Client: The target is the gliding motility lipoprotein GldH from a Cyclobacteriaceae bacterium. How does a minibinder cover a site where aromatic and aliphatic side chains lie among lysines and an arginine?

Target sequence: MRNLIMFYACMLALSACDETRLYEKNEDFKNRYWLAADQPTFEFDVDDKGTYNLYFTIRNESDYPNSNIYFTYHLTDSAGNTLEKKLTNQFLFDKKTGRPFGSTGLGYVYEHQFSMLENYSFKNPGTYTMRFEQFMRTDTLRGVLSVGLRVEKSQNSN

Starting binder: EDYNGFSKKQARLLMDVTDEYYDEHPEKPPGDATPELYESLRAYLKEKPDATDEEIEAFIRAFLD

Predicted complex (target, then binder):
């Protein structure tokens, strides 16, 4: 009887949620360290033309041993062609003050989202793969709880 | 060789020099010059493919100063 209104509202909410967020997934490190040989890999589909923003996400603990993280990201198409492969350096803590950057701060876990590619155009619809490799000076990078990929459609219409 | 056009060894050298520089200059904004540094170093190495580690270090430090 009144279920049609709830069903209709639910369908509208699902449509609104799909407008910008294409993909978001994380790989959790159960032991709270990221091994150099552990290269988190994410597959996602691009169905529409337009531009996209791709973000690296990381959750770290306050006892992370460095102020920064070097990592590589490697974007490939479904045929295995490399589209992007880049080394980046991102700061998790202010080097001068020791204060964490990041959005939460609660429970001594900090979340960061770093832009890798902004307003990026995929040549074709299809399946793409993003792979991360930590590029620090240690094979065992402690204090990392997860890393992930976020892909969203660009909101820059201008 | 696939790390922004750097070999793995070159990328390690770039990281070492950059980290030493910011350890010496903690007042400088972190990471602001990284994309421009990488592009400039790529161009430098294209013109001087036999550059020594000392020459590369000097280039990086000069860029960051």
């Amino acid at each position: 009887m009144r279920n049609l209104i709830m069903f209709y509202a639910c369908m509208l909410a699902l449509s609104a949620c799909d407008e910008t967020r294409l993909y978001e997934k994380n790989e959790d490190f159960k032991n709270r360290y990221w091994l150099a040989a552990d290269q988190p890999t994410f597959e996602f589909d691009v169905d529409d033309k337009g531009t996209y923003n791709l973000y690296f996400t990381i959750r770290n603990e306050s006892d992370y041993p460095n102020s920064n993280i070097y990592f590589t990201y490697h974007l490939t198409d479904s045929a295995g062609n490399t589209l992007e492969k880049k080394l980046t350096n991102q700061f998790l803590f202010d080097k001068k003050t020791g204060r964490p950057f990041g959005s939460t701060g609660l429970g001594y876990v900090y979340e960061h989202q770093f832009s890798m590619l902004e307003n990026y155009s995929f040549k074709n619809p299809g399946t793409y793969t993003m792979r991360f490799e930590q590029f620090m000076r240690t094979d065992t990078l402690r204090g990392v709880l997860s890393v992930g990929l976020r892909v969203e459609k660009s909101q820059n219409s201008n | 060789e696939d790390y922004n056009g750097f070999s793995k060894k070159q990328a390690r050298l770039l990281m070492d020099v950059t980290d030493e520089y910011y350890d010496e200059h903690p007042e400088k904004p972190p990471g602001d010059a990284t994309p421009e540094l990488y592009e400039s170093l790529r161009a430098y190495l294209k013109e001087k493919p036999d550059a020594t580690d000392e020459e590369i270090e000097a280039f990086i430090r000069a860029f960051l100063d």

Consultant: It has to shield greasy surfaces from water while leaving the charges solvated or paired. Every structure and effect here is a prediction, and none rests on measured binding. All substitutions are in the binder, and each mutant is compared with the parent, the best design so far.

Client: Is binding lower or higher after D19E and Y22K?

Consultant: Lower, by prediction. In the parent's first helix, Asp19 hydrogen-bonds to target Tyr70 and pairs with target Arg137, while Tyr22 rests against target Lys95. The mutant has no reliable pose, but a longer acid may fit poorly, and the new lysine may repel Lys95.

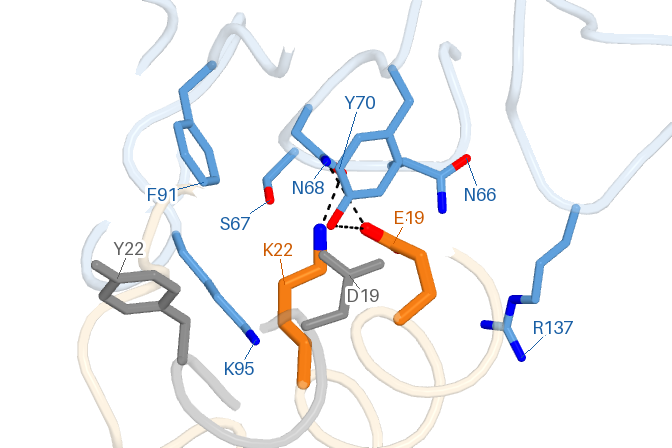
D19E and Y22K near target Tyr70, Lys95 and Arg137, with old side chains gray, new ones orange and target residues blue. In every panel, a dashed line is a polar contact in that particular model; the description keeps to bonds found in a majority of the models.

Client: Are D2H, Y3K, D16R and P30I bad news for binding?

Consultant: Yes, predicted binding suffers badly, and the binder's placement is uncertain. Binder Tyr3 gives up a ring lying on target Thr72 and Phe135, and D16R reverses a charge paired with target Arg137. Either could hurt.

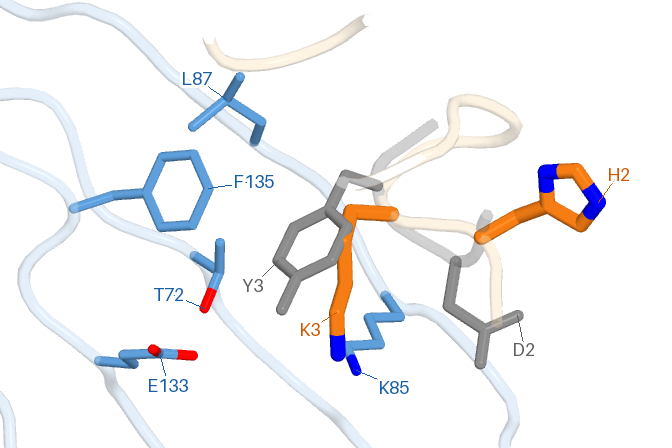
Y3K and D2H, overlaid on the parent's pose, near target Thr72, Lys85 and Phe135.

Client: What do Y3F, A11E and D16E do to affinity?

Consultant: They sharply reduce predicted affinity, leaving no trustworthy pose. Two are conservative, but A11E puts a charge where the binder's small methyl group meets target Phe135, plausibly a poor match.

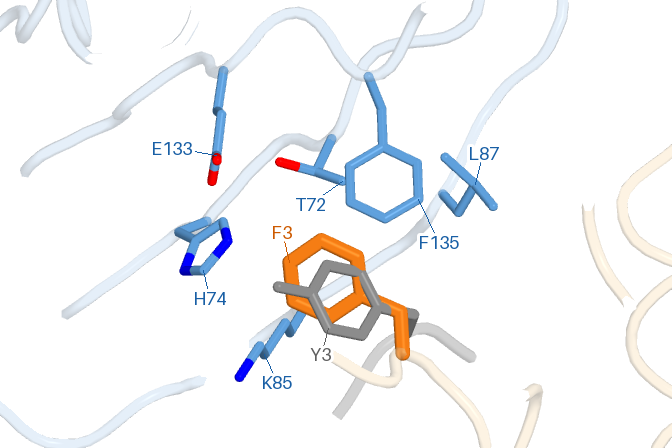
Y3F beside target Thr72, Leu87 and Phe135.

Client: Is binding lower or higher with Y3W, K8V, M15L and D19Q?

Consultant: Much lower, as modelled. The parent's Tyr3, Lys8 and Met15 all touch target Phe135, so its surroundings are reshaped just as binder Asp19 loses its charge. Without a dependable pose, I cannot separate those effects.

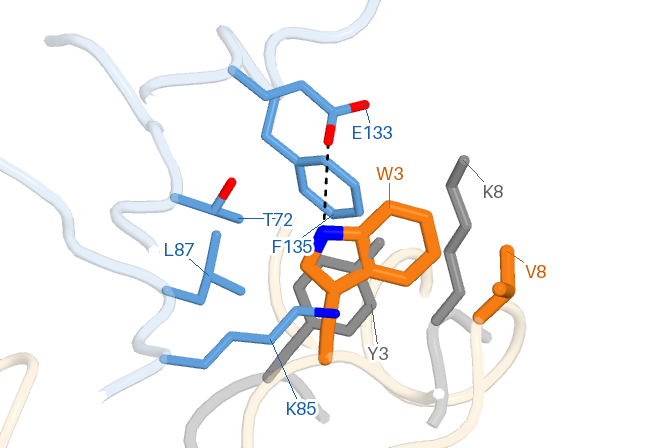
Y3W and K8V around target Thr72 and Phe135.

Client: Do R12A and M15F spell trouble?

Consultant: Yes, computed binding falls steeply, with no settled pose. Alanine cannot reproduce binder Arg12's hydrogen bonds to the backbone of target Phe135 and Met136. A rigid ring may also fit badly where flexible binder Met15 lies among target Tyr70, Leu87 and Phe135.

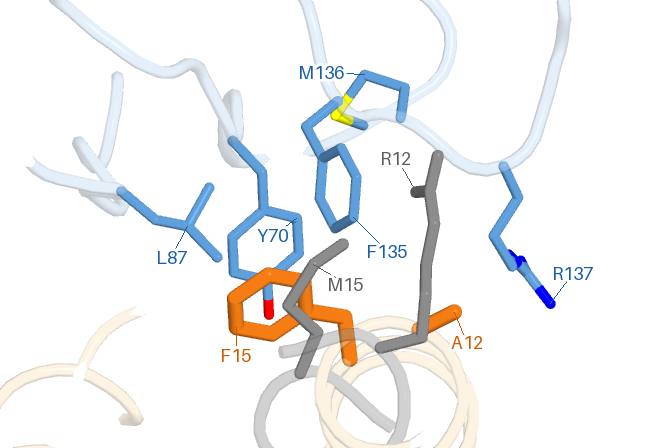
M15F and R12A near target Tyr70, Phe135 and Met136.

Client: How do A11V, D16E, D23N and Y38D affect affinity?

Consultant: They greatly reduce it in the prediction. The new contacts are uncertain, but D23N removes the charge paired with target Lys95, and Y38D replaces a ring resting on target Leu87.

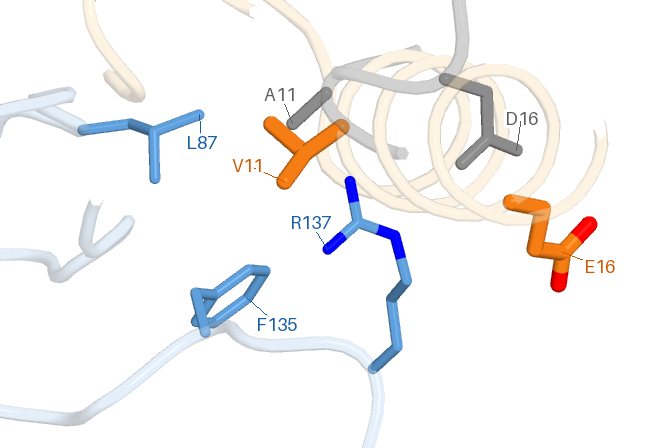
A11V and D16E near target Leu87, Phe135 and Arg137.

Client: Is binding lower or higher after R12Y, V17T, Y38E and A43E?

Consultant: Predicted binding is higher, and this mutant becomes the parent. Binder Tyr12 trades arginine's hydrogen bonds for packing against target Phe135 and Arg137. Replacing a positive charge beside Arg137 with a ring may help, though no mutant isolates it. Binder Glu38 only grazes target Leu87, and binder Thr17 and Glu43 make no lasting contact.

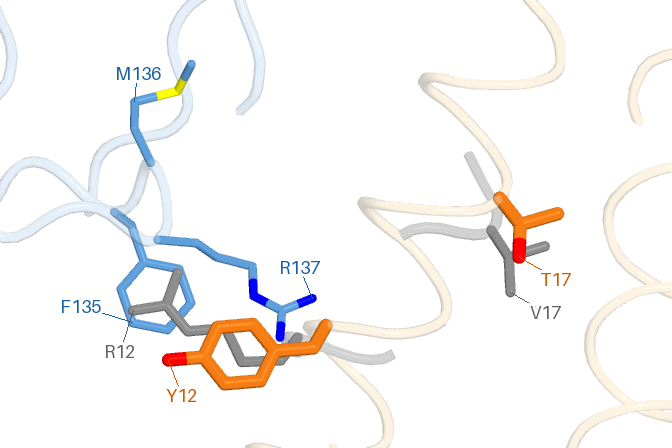
R12Y and V17T, with target Phe135, Met136 and Arg137.

Client: Are D2N, Y3T, D19M and Y22N bad news?

Consultant: Yes, modelled binding suffers heavily, and no clear pose emerges. The binder loses the rings that meet target Phe135 and Lys95, and methionine cannot replace Asp19's hydrogen bonds to target Asn68 and Tyr70.

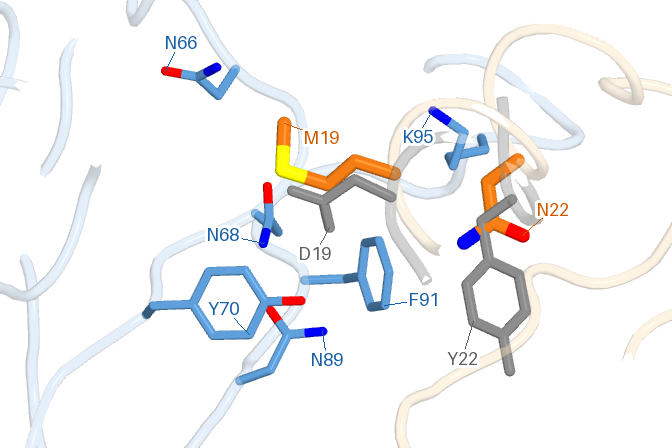
D19M and Y22N near target Asn68, Tyr70 and Lys95.

Client: What do L13V and T34S do to affinity?

Consultant: They raise predicted affinity, and both carry forward. Neither position steadily touches the target, before or after. Elsewhere, binder Asp16 and Asp32 gain packing on target Arg137 and Asn89, while binder Met15 and Tyr22 lose it on target Arg137 and Lys95. The contacts do not clearly explain the gain.

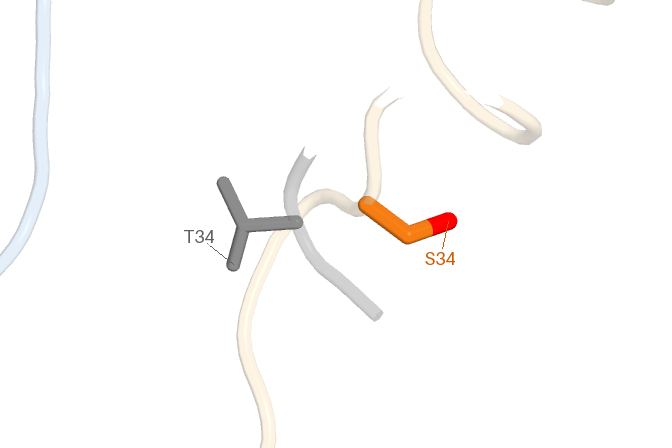
T34S, with no target residue close enough to draw.

Client: Is binding lower or higher with Y12F, D19E, E27D and D32P?

Consultant: Lower, as computed. Binder Phe12 still meets target Phe135 but loses Arg137. Binder Glu19 keeps the hydrogen bond to target Tyr70 without the packing, and Pro32 preserves contact with target Asn89. The missing hydroxyl and longer acid may loosen the fit.

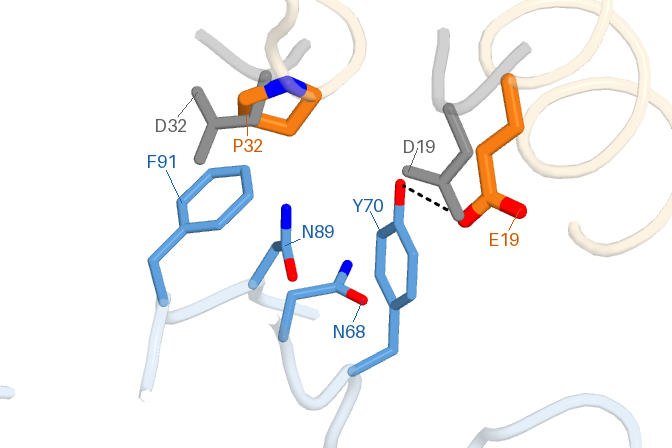
D19E and D32P near target Tyr70 and Asn89.

Client: Do A11I, M15K, D23E and I60F hurt binding?

Consultant: Yes, severely in the prediction, which offers no reliable pose. M15K brings a charge to the binder's nonpolar contact with target Tyr70 and Phe135, a likely cost. I60F, away from the interface in the third helix, could disturb the fold.

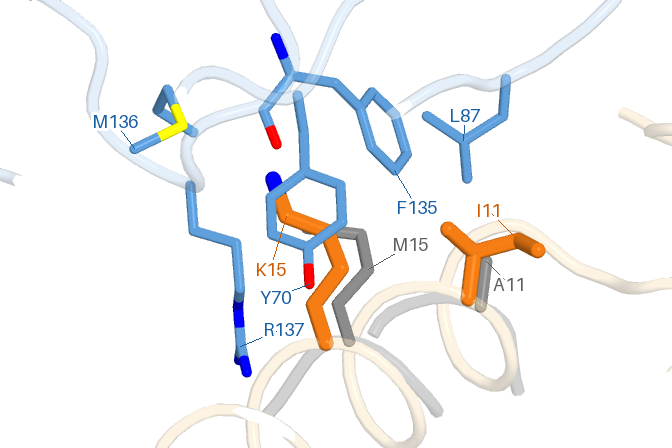
M15K and A11I, overlaid on the parent's pose, near target Tyr70, Leu87 and Phe135.

Client: What happens to affinity with Y3F, D16E and D23W?

Consultant: It is expected to drop a long way. The pose is unresolved, but the binder's salt bridges are at risk: tryptophan cannot form one with target Lys95, and glutamate may overreach target Arg137.

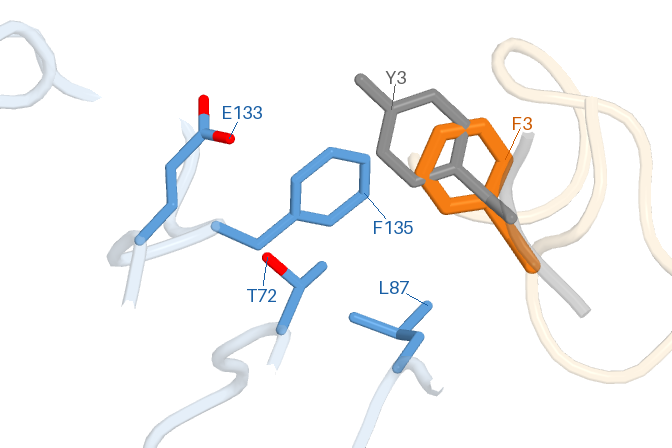
Y3F near target Thr72, Glu133 and Phe135.

Client: Is binding lower or higher after N4S and M15K?

Consultant: Far lower, by prediction, with no convincing placement. Serine may be too short for binder Asn4's hydrogen bond to the backbone of target Leu87, and lysine again puts a charge by the target's aromatic rings.

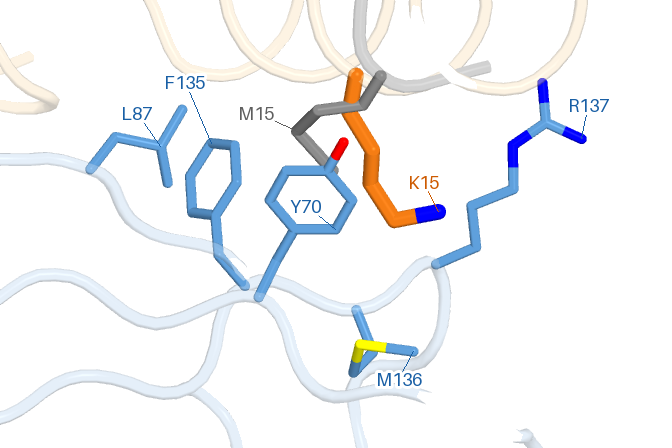
M15K among target Tyr70, Phe135 and Arg137.

Client: Are D2Q, P26W and P29W bad news?

Consultant: No, good news: predicted binding rises greatly, making this the parent. Binder Pro29 has no steady target contact, whereas Trp29 lies against target Phe91, Asp94, Lys95 and Phe101, its backbone hydrogen-bonding to Lys96. Binder Trp26 also leans on that lysine, while position 2 still only brushes target Lys85. Broad indole rings suit both phenyl rings and lysine's carbon chain, so the tryptophans probably contribute, in unknown shares.

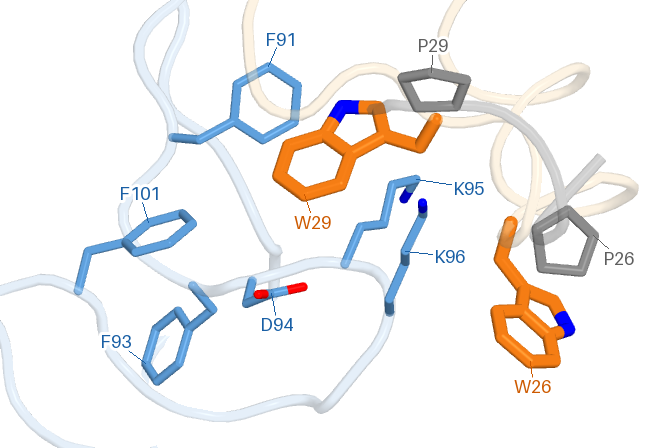
P29W and P26W near target Phe91, Lys95, Lys96 and Phe101.

Client: What do K8V, M15D and W29K do to affinity?

Consultant: They cut modelled affinity drastically, and the pose becomes uncertain. Charges replace both the methionine on target Tyr70 and Phe135 and the tryptophan on target Phe91 and Phe101, probably spoiling both hydrophobic patches.

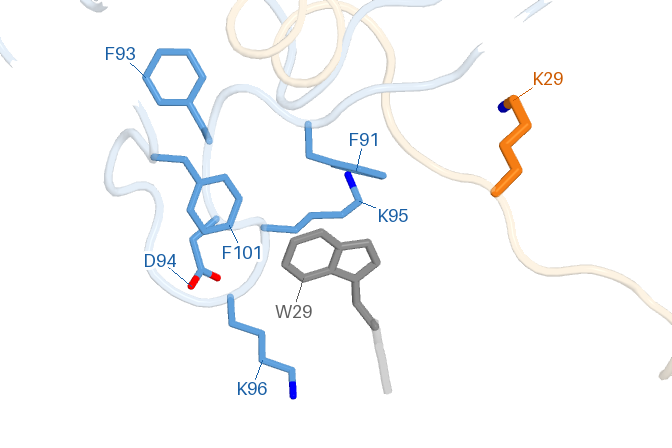
W29K, overlaid on the parent's pose, near target Phe91, Lys95 and Phe101.

Client: Is binding lower or higher with D23L and E27D?

Consultant: Much lower, as predicted. Binder Leu23 loses the salt bridge to target Lys95, and Asp27 lacks Glu27's backbone hydrogen bond to target Lys96. Binder Trp29 also loses target Asp94, Lys96 and Phe101, suggesting that one or both original acids help seat its loop.

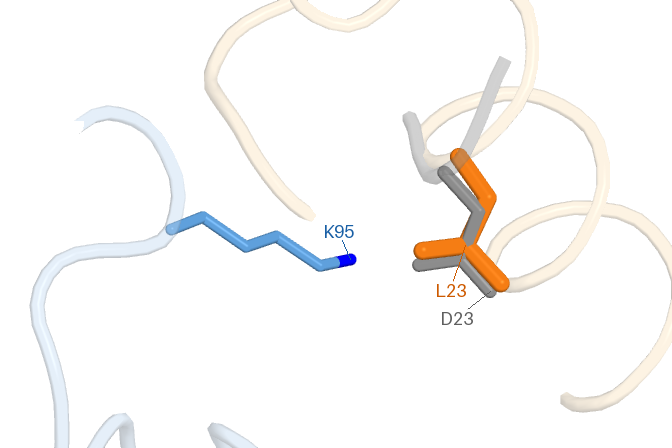
D23L beside target Lys95.

Client: Do Q2D and M15V spell trouble?

Consultant: Yes, computed binding suffers greatly. Binder Val15 still touches target Tyr70 and Phe135 but misses Arg137, and hydrogen bonds from binder positions 15 and 19 to Tyr70 disappear. Valine may be too short. A new backbone hydrogen bond from binder Asp2 to target Lys85 does not compensate.

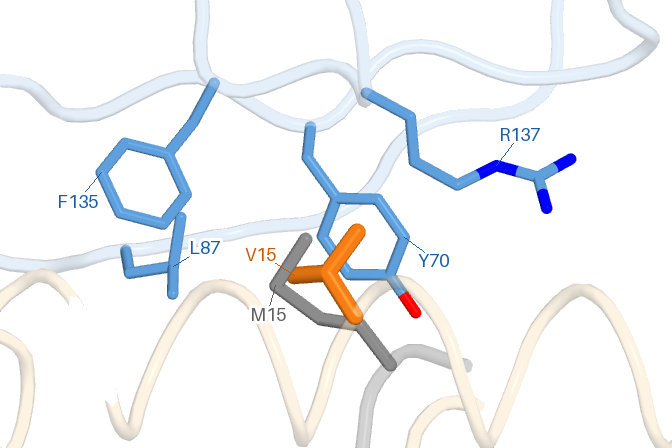
M15V among target Tyr70, Phe135 and Arg137.

Client: How do M15I and E27H affect affinity?

Consultant: They strongly reduce predicted affinity. Binder Ile15 keeps methionine's packing partners but loses its backbone hydrogen bond to target Tyr70. Binder His27 lets go of target Lys96, and Trp29 slips from target Asp94 and Phe101, so the damage could arise in either helix or loop.

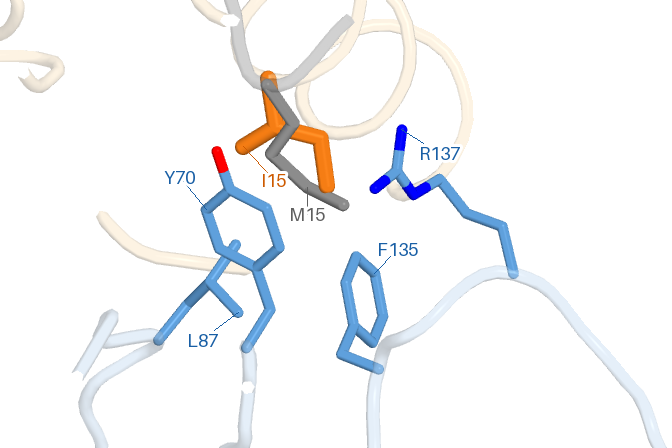
M15I near target Tyr70, Leu87, Phe135 and Arg137.

Client: Is binding lower or higher after Y3E and A11L?

Consultant: Far lower in the model, and the binder shifts. Its Glu3 pairs with target Lys85, abandoning tyrosine's contacts with target Thr72, Leu87 and Phe135. Binder Leu11 gains packing on the latter two, but binder Asn4 loses Leu87 and Trp26 loses target Lys96. The new contacts apparently cost better ones.

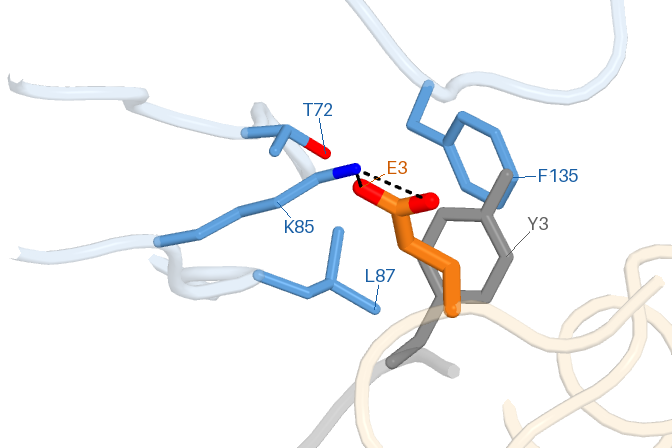
Y3E near target Thr72, Lys85, Leu87 and Phe135.

Client: Which design is best overall?

Consultant: The one carrying D2Q, R12Y, L13V, V17T, P26W, P29W, T34S, Y38E and A43E. It is predicted to bind far better than the start, with a confidently modelled interface.

Its sequence: EQYNGFSKKQAYVLMDTTDEYYDEHWEKWPGDASPELEESLREYLKEKPDATDEEIEAFIRAFLD

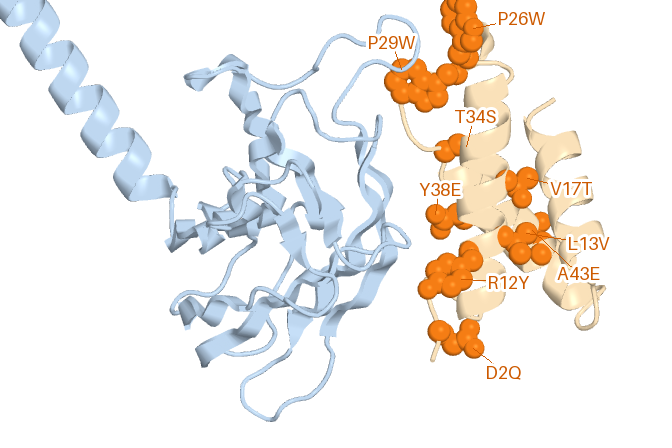
The final complex, with the target pale blue, the binder pale orange and side chains that differ from the start as orange spheres.

Client: So what does this target want from a binder?

Consultant: Every mutant combines substitutions, so individual preferences are inferences. Around target Tyr70, Leu87 and Phe135, the predictions favor binder tyrosines at 3 and 12 and a long, unbranched, uncharged Met15. Along the target's Phe91 to Phe101 stretch, they favor large aromatics in the binder's loop, Trp26 and Trp29.

They also favor keeping the binder's polar partners: Asn4 for the backbone of target Leu87, Asp16 for target Arg137, Asp19 for target Tyr70, Asp23 for target Lys95, and Glu27, whose backbone meets target Lys96.

They disfavor charges at binder positions 3, 15 and 29, and lengthening or neutralizing those aspartates. Even mild-looking swaps deserve caution, since every mutant that replaces binder Tyr3 or Met15 is predicted to bind far worse.